The target is an Ada DNA repair metal-binding domain-containing protein from Bacillota, possibly just one domain of it: MEREEKIKAVKNKDKRYDGQFFVAVKSTKIVCCPSCSSRTPLEKNIVFFDTLEEALINGYRPCKRCKPEMI

The starting binder is a nanobody, numbered sequentially along its chain: QVQLQESGGGLVQPGGSLRLSCAASGFPSNYYTIGWFRQAPGKEREFVAASFIAYGITNYADSVKGRFTISTDNAKNTVYLQMNSLNSGDTAVYYCAAAYGSPRRMREENFYKYWGQGTQVTVSS

Modelled complex:
Amino acid sequence: MEREEKIKAVKNKDKRYDGQFFVAVKSTKIVCCPSCSSRTPLEKNIVFFDTLEEALINGYRPCKRCKPEMI
Amino acid sequence: QVQLQESGGGLVQPGGSLRLSCAASGFPSNYYTIGWFRQAPGKEREFVAASFIAYGITNYADSVKGRFTISTDNAKNTVYLQMNSLNSGDTAVYYCAAAYGSPRRMREENFYKYWGQGTQVTVSS
């Protein structure tokens, strides 16, 4: 998926993409699911990862609300 | 990079006990699962037990419940499998395996990305 498609999925809180990619927020260092109910972060603050492992290696921690580590 | 090293295998009498160790390195956080699998000669590898380290969530195969216990020493980055009341059906090569995340998938062999080399457990007849 291209970045624009992933951003659209995040804005729509699309549960179909949960587990397919991960939404990391640079300002908070938190990684979320695409469907996370938290406020959609600014696009410039989003880094996408294909796996939770990549996000964890890059210093992001799992969101306590959407719990991407549980998927 | 993630590395797993099993130890503690050996020969034991029926009814005896062994403790296996899995030393884990290269994980950037505790959001990972350690699983134990075993393979007897001529059989498919099967799930034994697992723990999701961050929350201490455990899962045991029915055949080992009450006899096997997982514990951890986070200071040593080591997971233990205490095996009690061993019988001939427990004879196998035991593997530790690891993956990031998901305690819901801890029984699934294909969930695990990282594997140790195995340690032999033999229960004498």

All structures here are computed rather than measured, as is every verdict on whether binding strengthens, weakens or holds.

## Trial 1: P103V

The binder's P103, in CDR3, rests against target M70. What happens if P103V swaps its ring for a branched side chain?

The mutation is expected to reduce affinity sharply, so the starting design remains our baseline. The variant cannot be placed reliably on the target. Proline restricts the backbone, and in this sequence the loop may depend on that restraint.

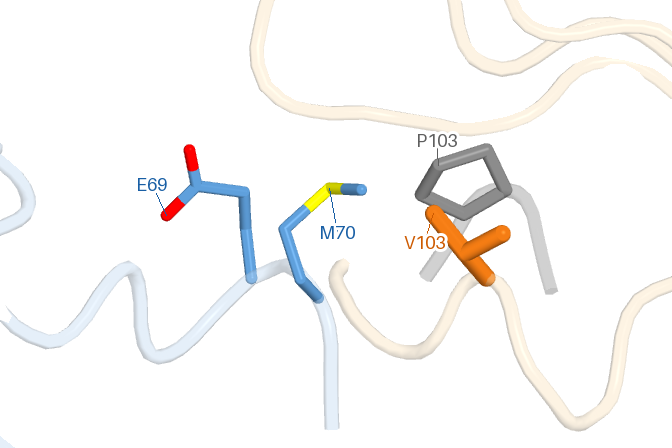
P103V near target E69 and M70, with the old side chain gray, the new one orange and target residues blue. These views use one predicted model apiece and draw its polar contacts as dashes; the text counts only contacts that most of the models share.

## Trial 2: Y100K/K113D

Binder Y100 lies against target E53 and L56, and binder K113 forms a salt bridge with that same glutamate. How does Y100K/K113D fare?

A large reduction in affinity is expected, and no dependable pose emerges. Aspartate would probably repel target E53, and lysine lacks tyrosine's flat face, but we cannot separate the two effects.

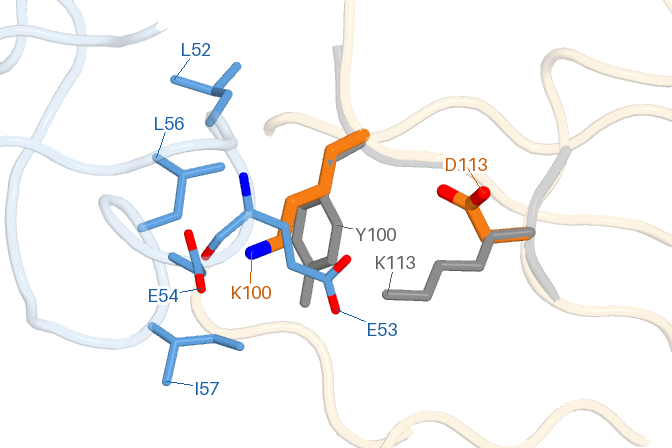
Y100K/K113D overlaid on the baseline pose, with target L52, E53, E54, L56 and I57.

## Trial 3: Y100S

What if Y100S alone shrinks the side chain that meets target E53 and L56?

This is expected to reduce affinity, and the binding geometry becomes uncertain. Serine keeps a hydroxyl but has neither the ring nor the reach, which suggests that tyrosine's bulk is useful here.

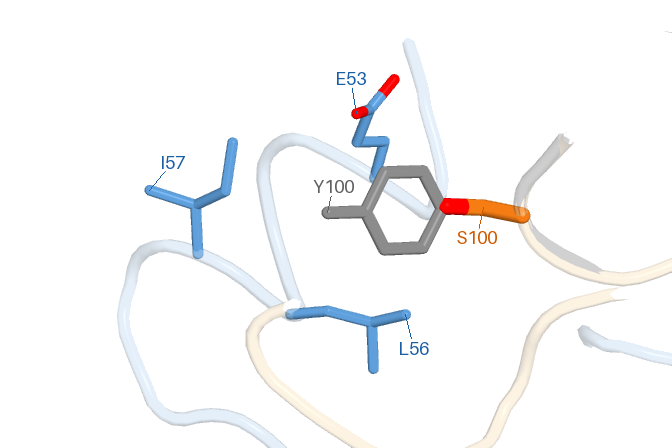
Y100S beside target E53, L56 and I57.

## Trial 4: Y100H/Y114E

Binder Y114 donates a hydrogen bond to target E53, while binder Y100 covers target E53 and L56. Where does Y100H/Y114E take us?

Expected affinity falls steeply, with no trustworthy pose to inspect. Glutamate may bring repulsion where there was a hydrogen bond, and histidine's smaller, more polar ring may pack less well.

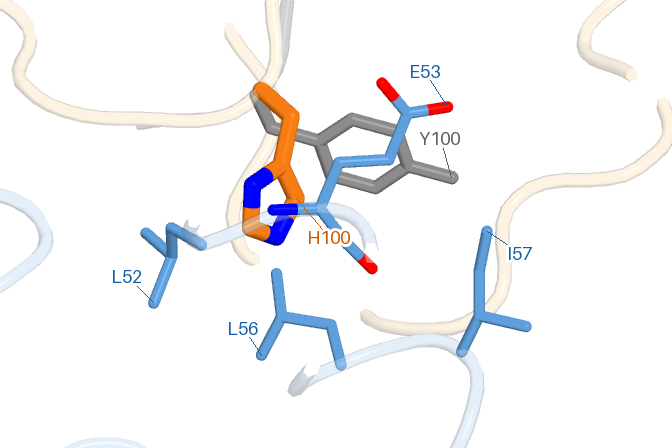
Y100H overlaid on the baseline pose, with target L52, E53, L56 and I57.

## Trial 5: Y31N/R104Y

In CDR1, Y31 touches target P62 and E69. In CDR3, R104 hydrogen-bonds to the backbone of target M70. What would you predict for Y31N/R104Y?

The pair is expected to reduce affinity greatly. With both contact sites altered and no settled pose, we cannot say which mutation is responsible.

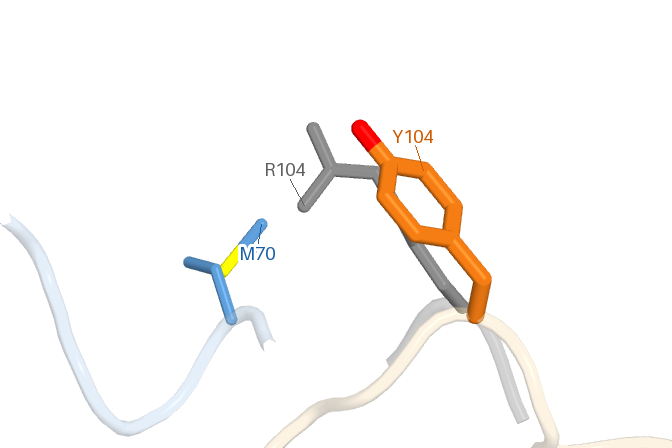
R104Y overlaid on the baseline pose, next to target M70.

## Trial 6: P103Y

Return to the binder proline that leans on target M70. How does an aromatic ring do there, in P103Y?

Affinity is expected to be much reduced, and the binder's placement is unclear. Two quite different replacements have now cost the starting design, hinting that loop shape matters more here than side-chain size.

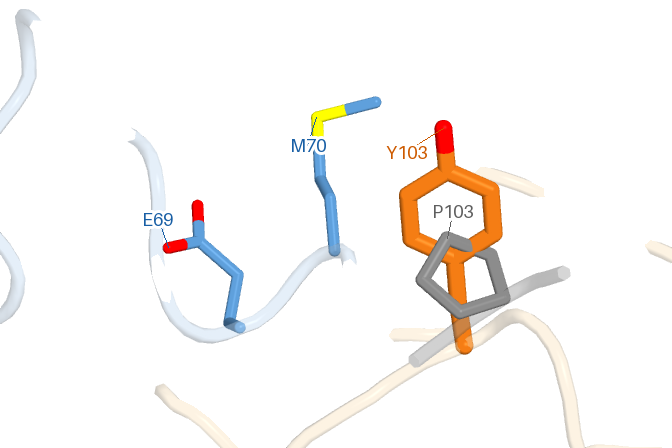
P103Y beside target E69 and M70.

## Trial 7: A99S

Binder A99 makes no lasting contact with the target. Does adding a hydroxyl through A99S matter?

Affinity is expected to stay about the same, and the baseline keeps alanine. Serine finds no regular partner on the target either, so this small change is probably just tolerated.

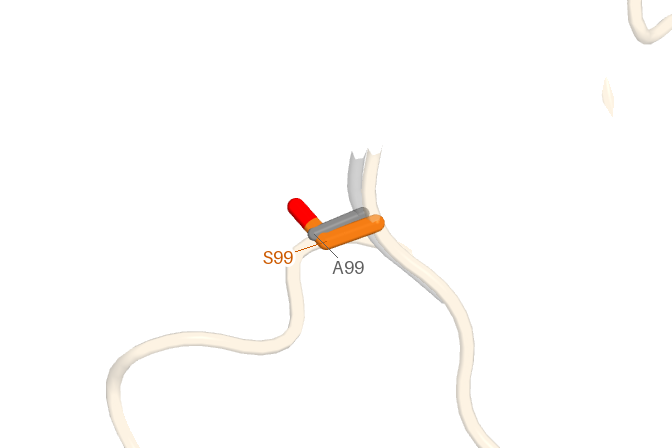
A99S, with no target residue near enough to draw.

## Trial 8: Y55F/Y100N

In CDR2, Y55 hydrogen-bonds to target E69 and lies against target M70. Binder Y100 still meets target E53 and L56. What comes of Y55F/Y100N?

Together they are expected to reduce affinity severely, leaving no reliable pose. Phenylalanine cannot make the hydrogen bond, but the loss of the ring at binder position 100 could also account for much of the drop.

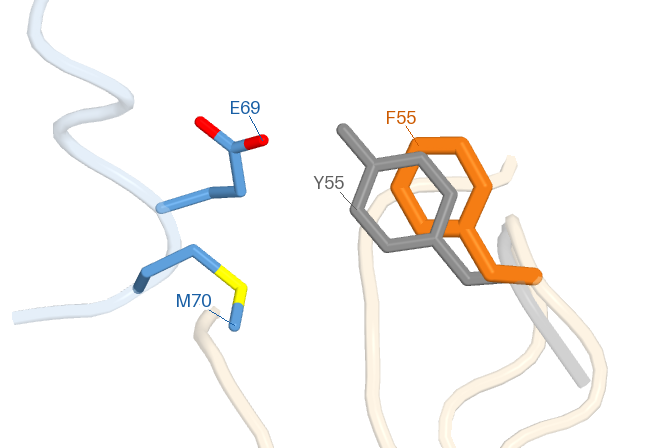
Y55F overlaid on the baseline pose, with target E69 and M70.

## Trial 9: G101Y

Binder G101 only grazes target L52 and E69. What if G101Y puts a large side chain there?

Reduced affinity is expected, so the baseline is still the starting design. The pose is too uncertain to show why, though tyrosine may lack room, or the loop may need glycine's backbone freedom.

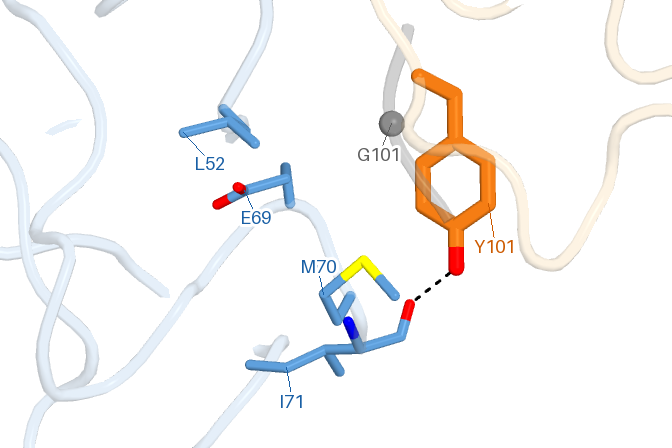
G101Y among target L52, E69, M70 and I71.

## Trial 10: P28I/S102G/R104Y

Binder P28 sits against target L56 and I57. Binder S102 shares a backbone hydrogen bond with target E69 and also bonds to the backbone of target I71, while binder R104 bonds to that of target M70. How does P28I/S102G/R104Y compare?

The trio is expected to enhance affinity and becomes the baseline. Binder I28 keeps the same partners, and G102 retains the bond to target E69 but loses the one to I71. Binder Y104 trades arginine's hydrogen bond for packing against target M70 and I71. Better coverage of nonpolar surface is a plausible reason, though this trial isolates no single mutation.

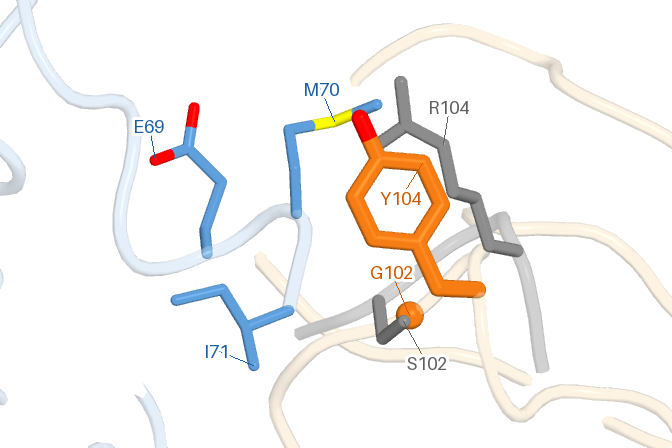
S102G/R104Y beside target E69, M70 and I71.

## Trial 11: Y31S/Y55M/G101S

Binder Y31 now touches target L56, P62 and E69. Binder Y55 contacts target E69 and M70, hydrogen-bonding to the former, and binder G101 skims target L52 and E69. What does Y31S/Y55M/G101S do?

It is expected to reduce affinity heavily, and no clear pose results. Removing two rings and a hydrogen bond around target E69 is a likely cause, although replacing the glycine may contribute.

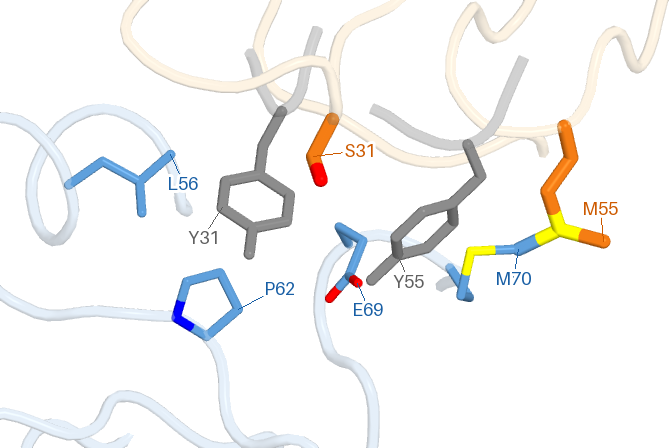
Y31S/Y55M with target L56, P62, E69 and M70.

## Trial 12: E108L

Binder E108 has no consistent contact with the target. What should we expect when E108L replaces its charge with a nonpolar side chain?

This mutation is expected to enhance affinity, and it joins the baseline. The leucine has no steady contact either, but two hydrogen bonds appear elsewhere: one between the backbones of binder Y104 and target M70, and one from binder R105 to the backbone of target I71. The effect seems indirect, perhaps through how CDR3 settles.

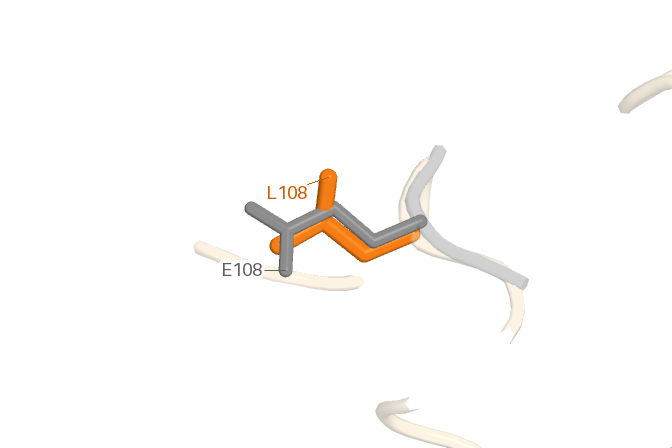
E108L, with no target residue within drawing range.

## Trial 13: I57T

The binder's own I57, in CDR2, rests on target M70. How does the smaller, more polar side chain of I57T perform?

It is expected to reduce affinity, so isoleucine stays. Threonine no longer keeps contact with the target, presumably because it offers methionine less hydrocarbon surface.

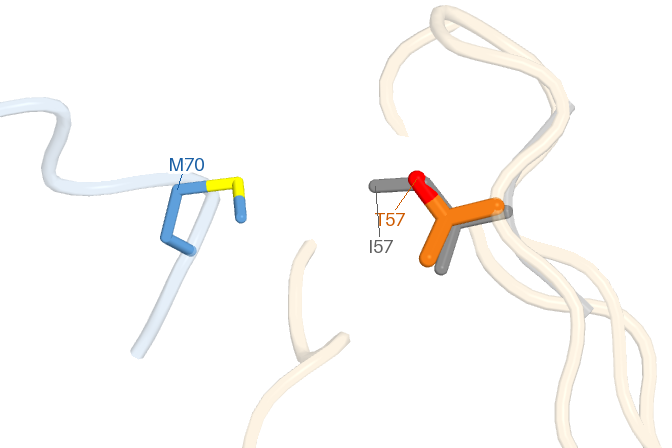
Binder I57T near target M70.

## Trial 14: N30D/P103V

Binder N30 has no regular target partner, and binder P103 still lies against target M70. What does N30D/P103V do on the present baseline?

Enhanced affinity is expected, and both mutations are carried forward. Binder D30 makes no steady contact. Binder V103 packs against target M70 and forms backbone-to-backbone hydrogen bonds with target E69 and M70, while binder I57 loses its contact with that methionine.

Unlike proline, valine has a backbone NH to donate, which may help the chains pair. Yet P103V alone was very costly in trial 1. The intervening mutations may have prepared the loop, or N30D may contribute.

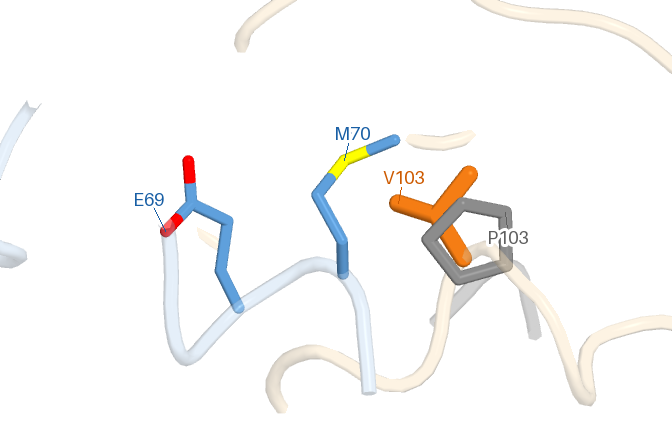
P103V alongside target E69 and M70.

## Trial 15: Y100V/V103F/Y104L

Binder Y100 contacts target E53 and L56. Binder V103 and Y104 both pack against target M70 and pair with its backbone, and V103 also bonds to target E69. What follows from Y100V/V103F/Y104L?

The combination is expected to reduce affinity and is set aside. Binder V100 touches target L52, E53 and L56, but F103 keeps only its packing and L104 loses steady contact. In CDR1, F27 takes over target L56 and I57 from binder I28, and binder Y32 gains a hydrogen bond to target E53. The lost backbone pairing may outweigh these gains.

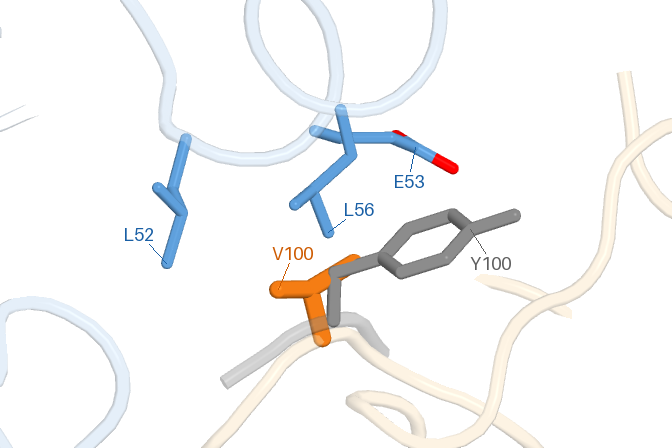
Y100V with target L52, E53 and L56.

## Trial 16: F52K

Binder F52 lies against target E69. What happens when F52K offers that glutamate a positive charge?

Affinity is expected to drop markedly, and there is no credible pose in which to look for a salt bridge. Glutamate also has a hydrocarbon stem, which may suit the ring, or the ring may support the neighboring binder loops.

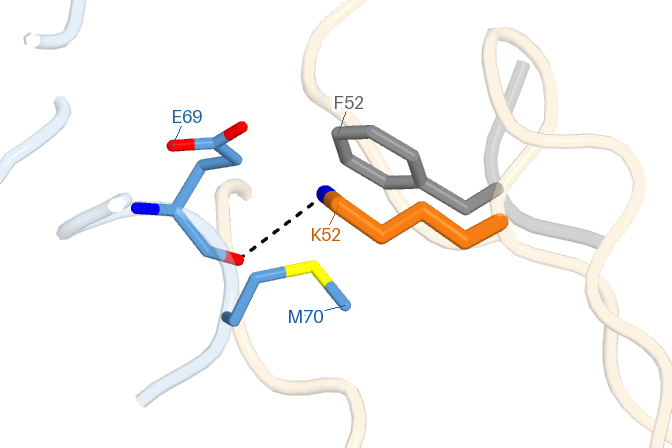
F52K near target E69 and M70.

## Trial 17: I28P

Binder I28 spans target L56 and I57. Does restoring the original residue with I28P make a difference?

The reversal is expected to reduce affinity, so the baseline stands. Proline keeps target I57 but loses L56. Because this mutation comes alone, it supports a role for isoleucine itself, probably in covering both nonpolar residues.

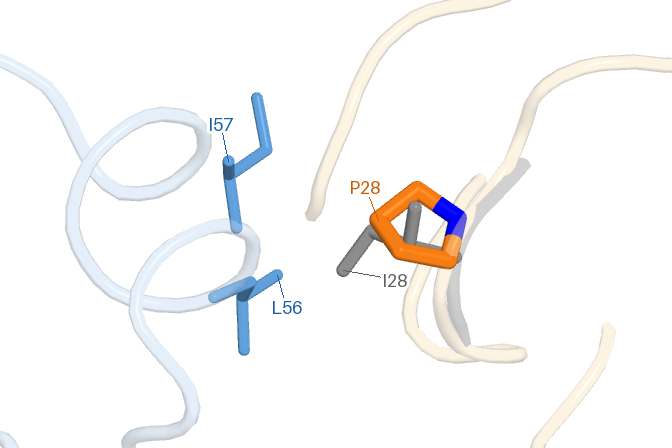
I28P beside target L56 and I57.

## Trial 18: I28T/V103P/Y104R

Binder I28 covers target L56 and I57, while binder V103 and Y104 hold the target's E69–M70 stretch through backbone bonds and packing. How does I28T/V103P/Y104R turn out?

It is expected to reduce affinity substantially and is not kept. Binder T28 and R104 merely brush their partners, and P103 touches target M70 without the backbone bonds. Weakening both patches at once probably explains the size of the loss.

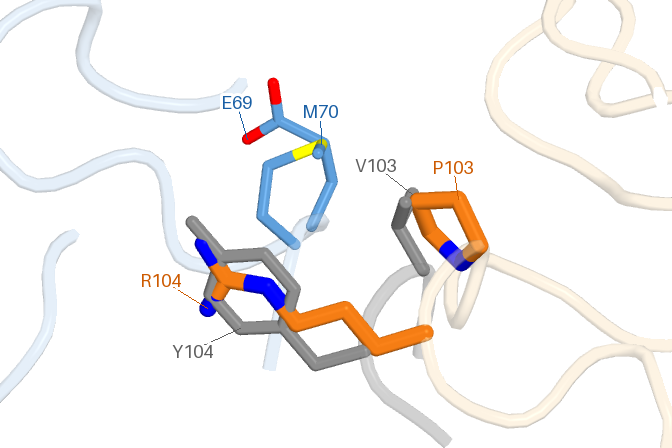
V103P/Y104R with target E69 and M70.

## What does this target want from a binder?

The best design is the baseline from trial 14, carrying P28I/N30D/S102G/P103V/R104Y/E108L: QVQLQESGGGLVQPGGSLRLSCAASGFISDYYTIGWFRQAPGKEREFVAASFIAYGITNYADSVKGRFTISTDNAKNTVYLQMNSLNSGDTAVYYCAAAYGGVYRMRLENFYKYWGQGTQVTVSS

Together these mutations are expected to enhance affinity greatly over the start, though the modelled interface is only moderately certain.

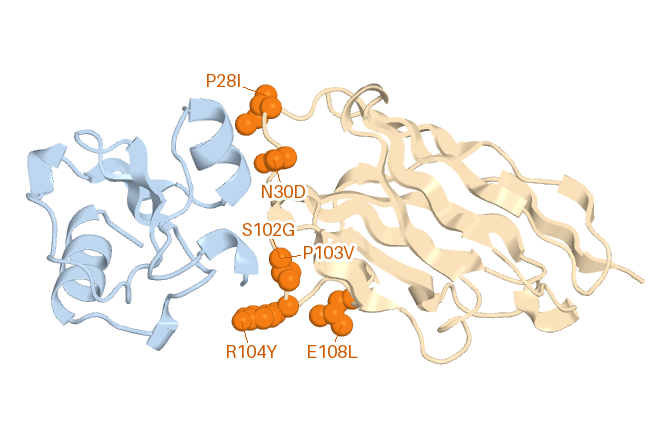
The final complex, with the target pale blue, the binder pale orange and side chains that differ from the start as orange spheres.

Along the target's E69, M70 and I71, the predictions favor a CDR3 that bonds to the backbone. Binder G102, V103, Y104 and R105 do this, with the valine and tyrosine also packing against the methionine. The predictions likewise favor aromatic rings at binder positions 31, 52 and 55 around target E69, with Y55 supplying a hydrogen bond.

On the target helix bearing E53, L56 and I57, they favor a nonpolar isoleucine at binder position 28 and tyrosine at 100, with K113 and Y114 providing a positive charge and a hydrogen-bond donor for the glutamate. Away from direct contact, leucine is preferred to glutamate at binder position 108.

The predictions argue against stripping the binder's interface rings, putting tyrosine at its position 101 or threonine at its position 57. Acidic residues facing target E53 also look unfavorable, though they appear only in paired mutations. Finally, these preferences depend on context: valine at binder position 103 is costly in the starting sequence, yet belongs to the design with the best predicted affinity.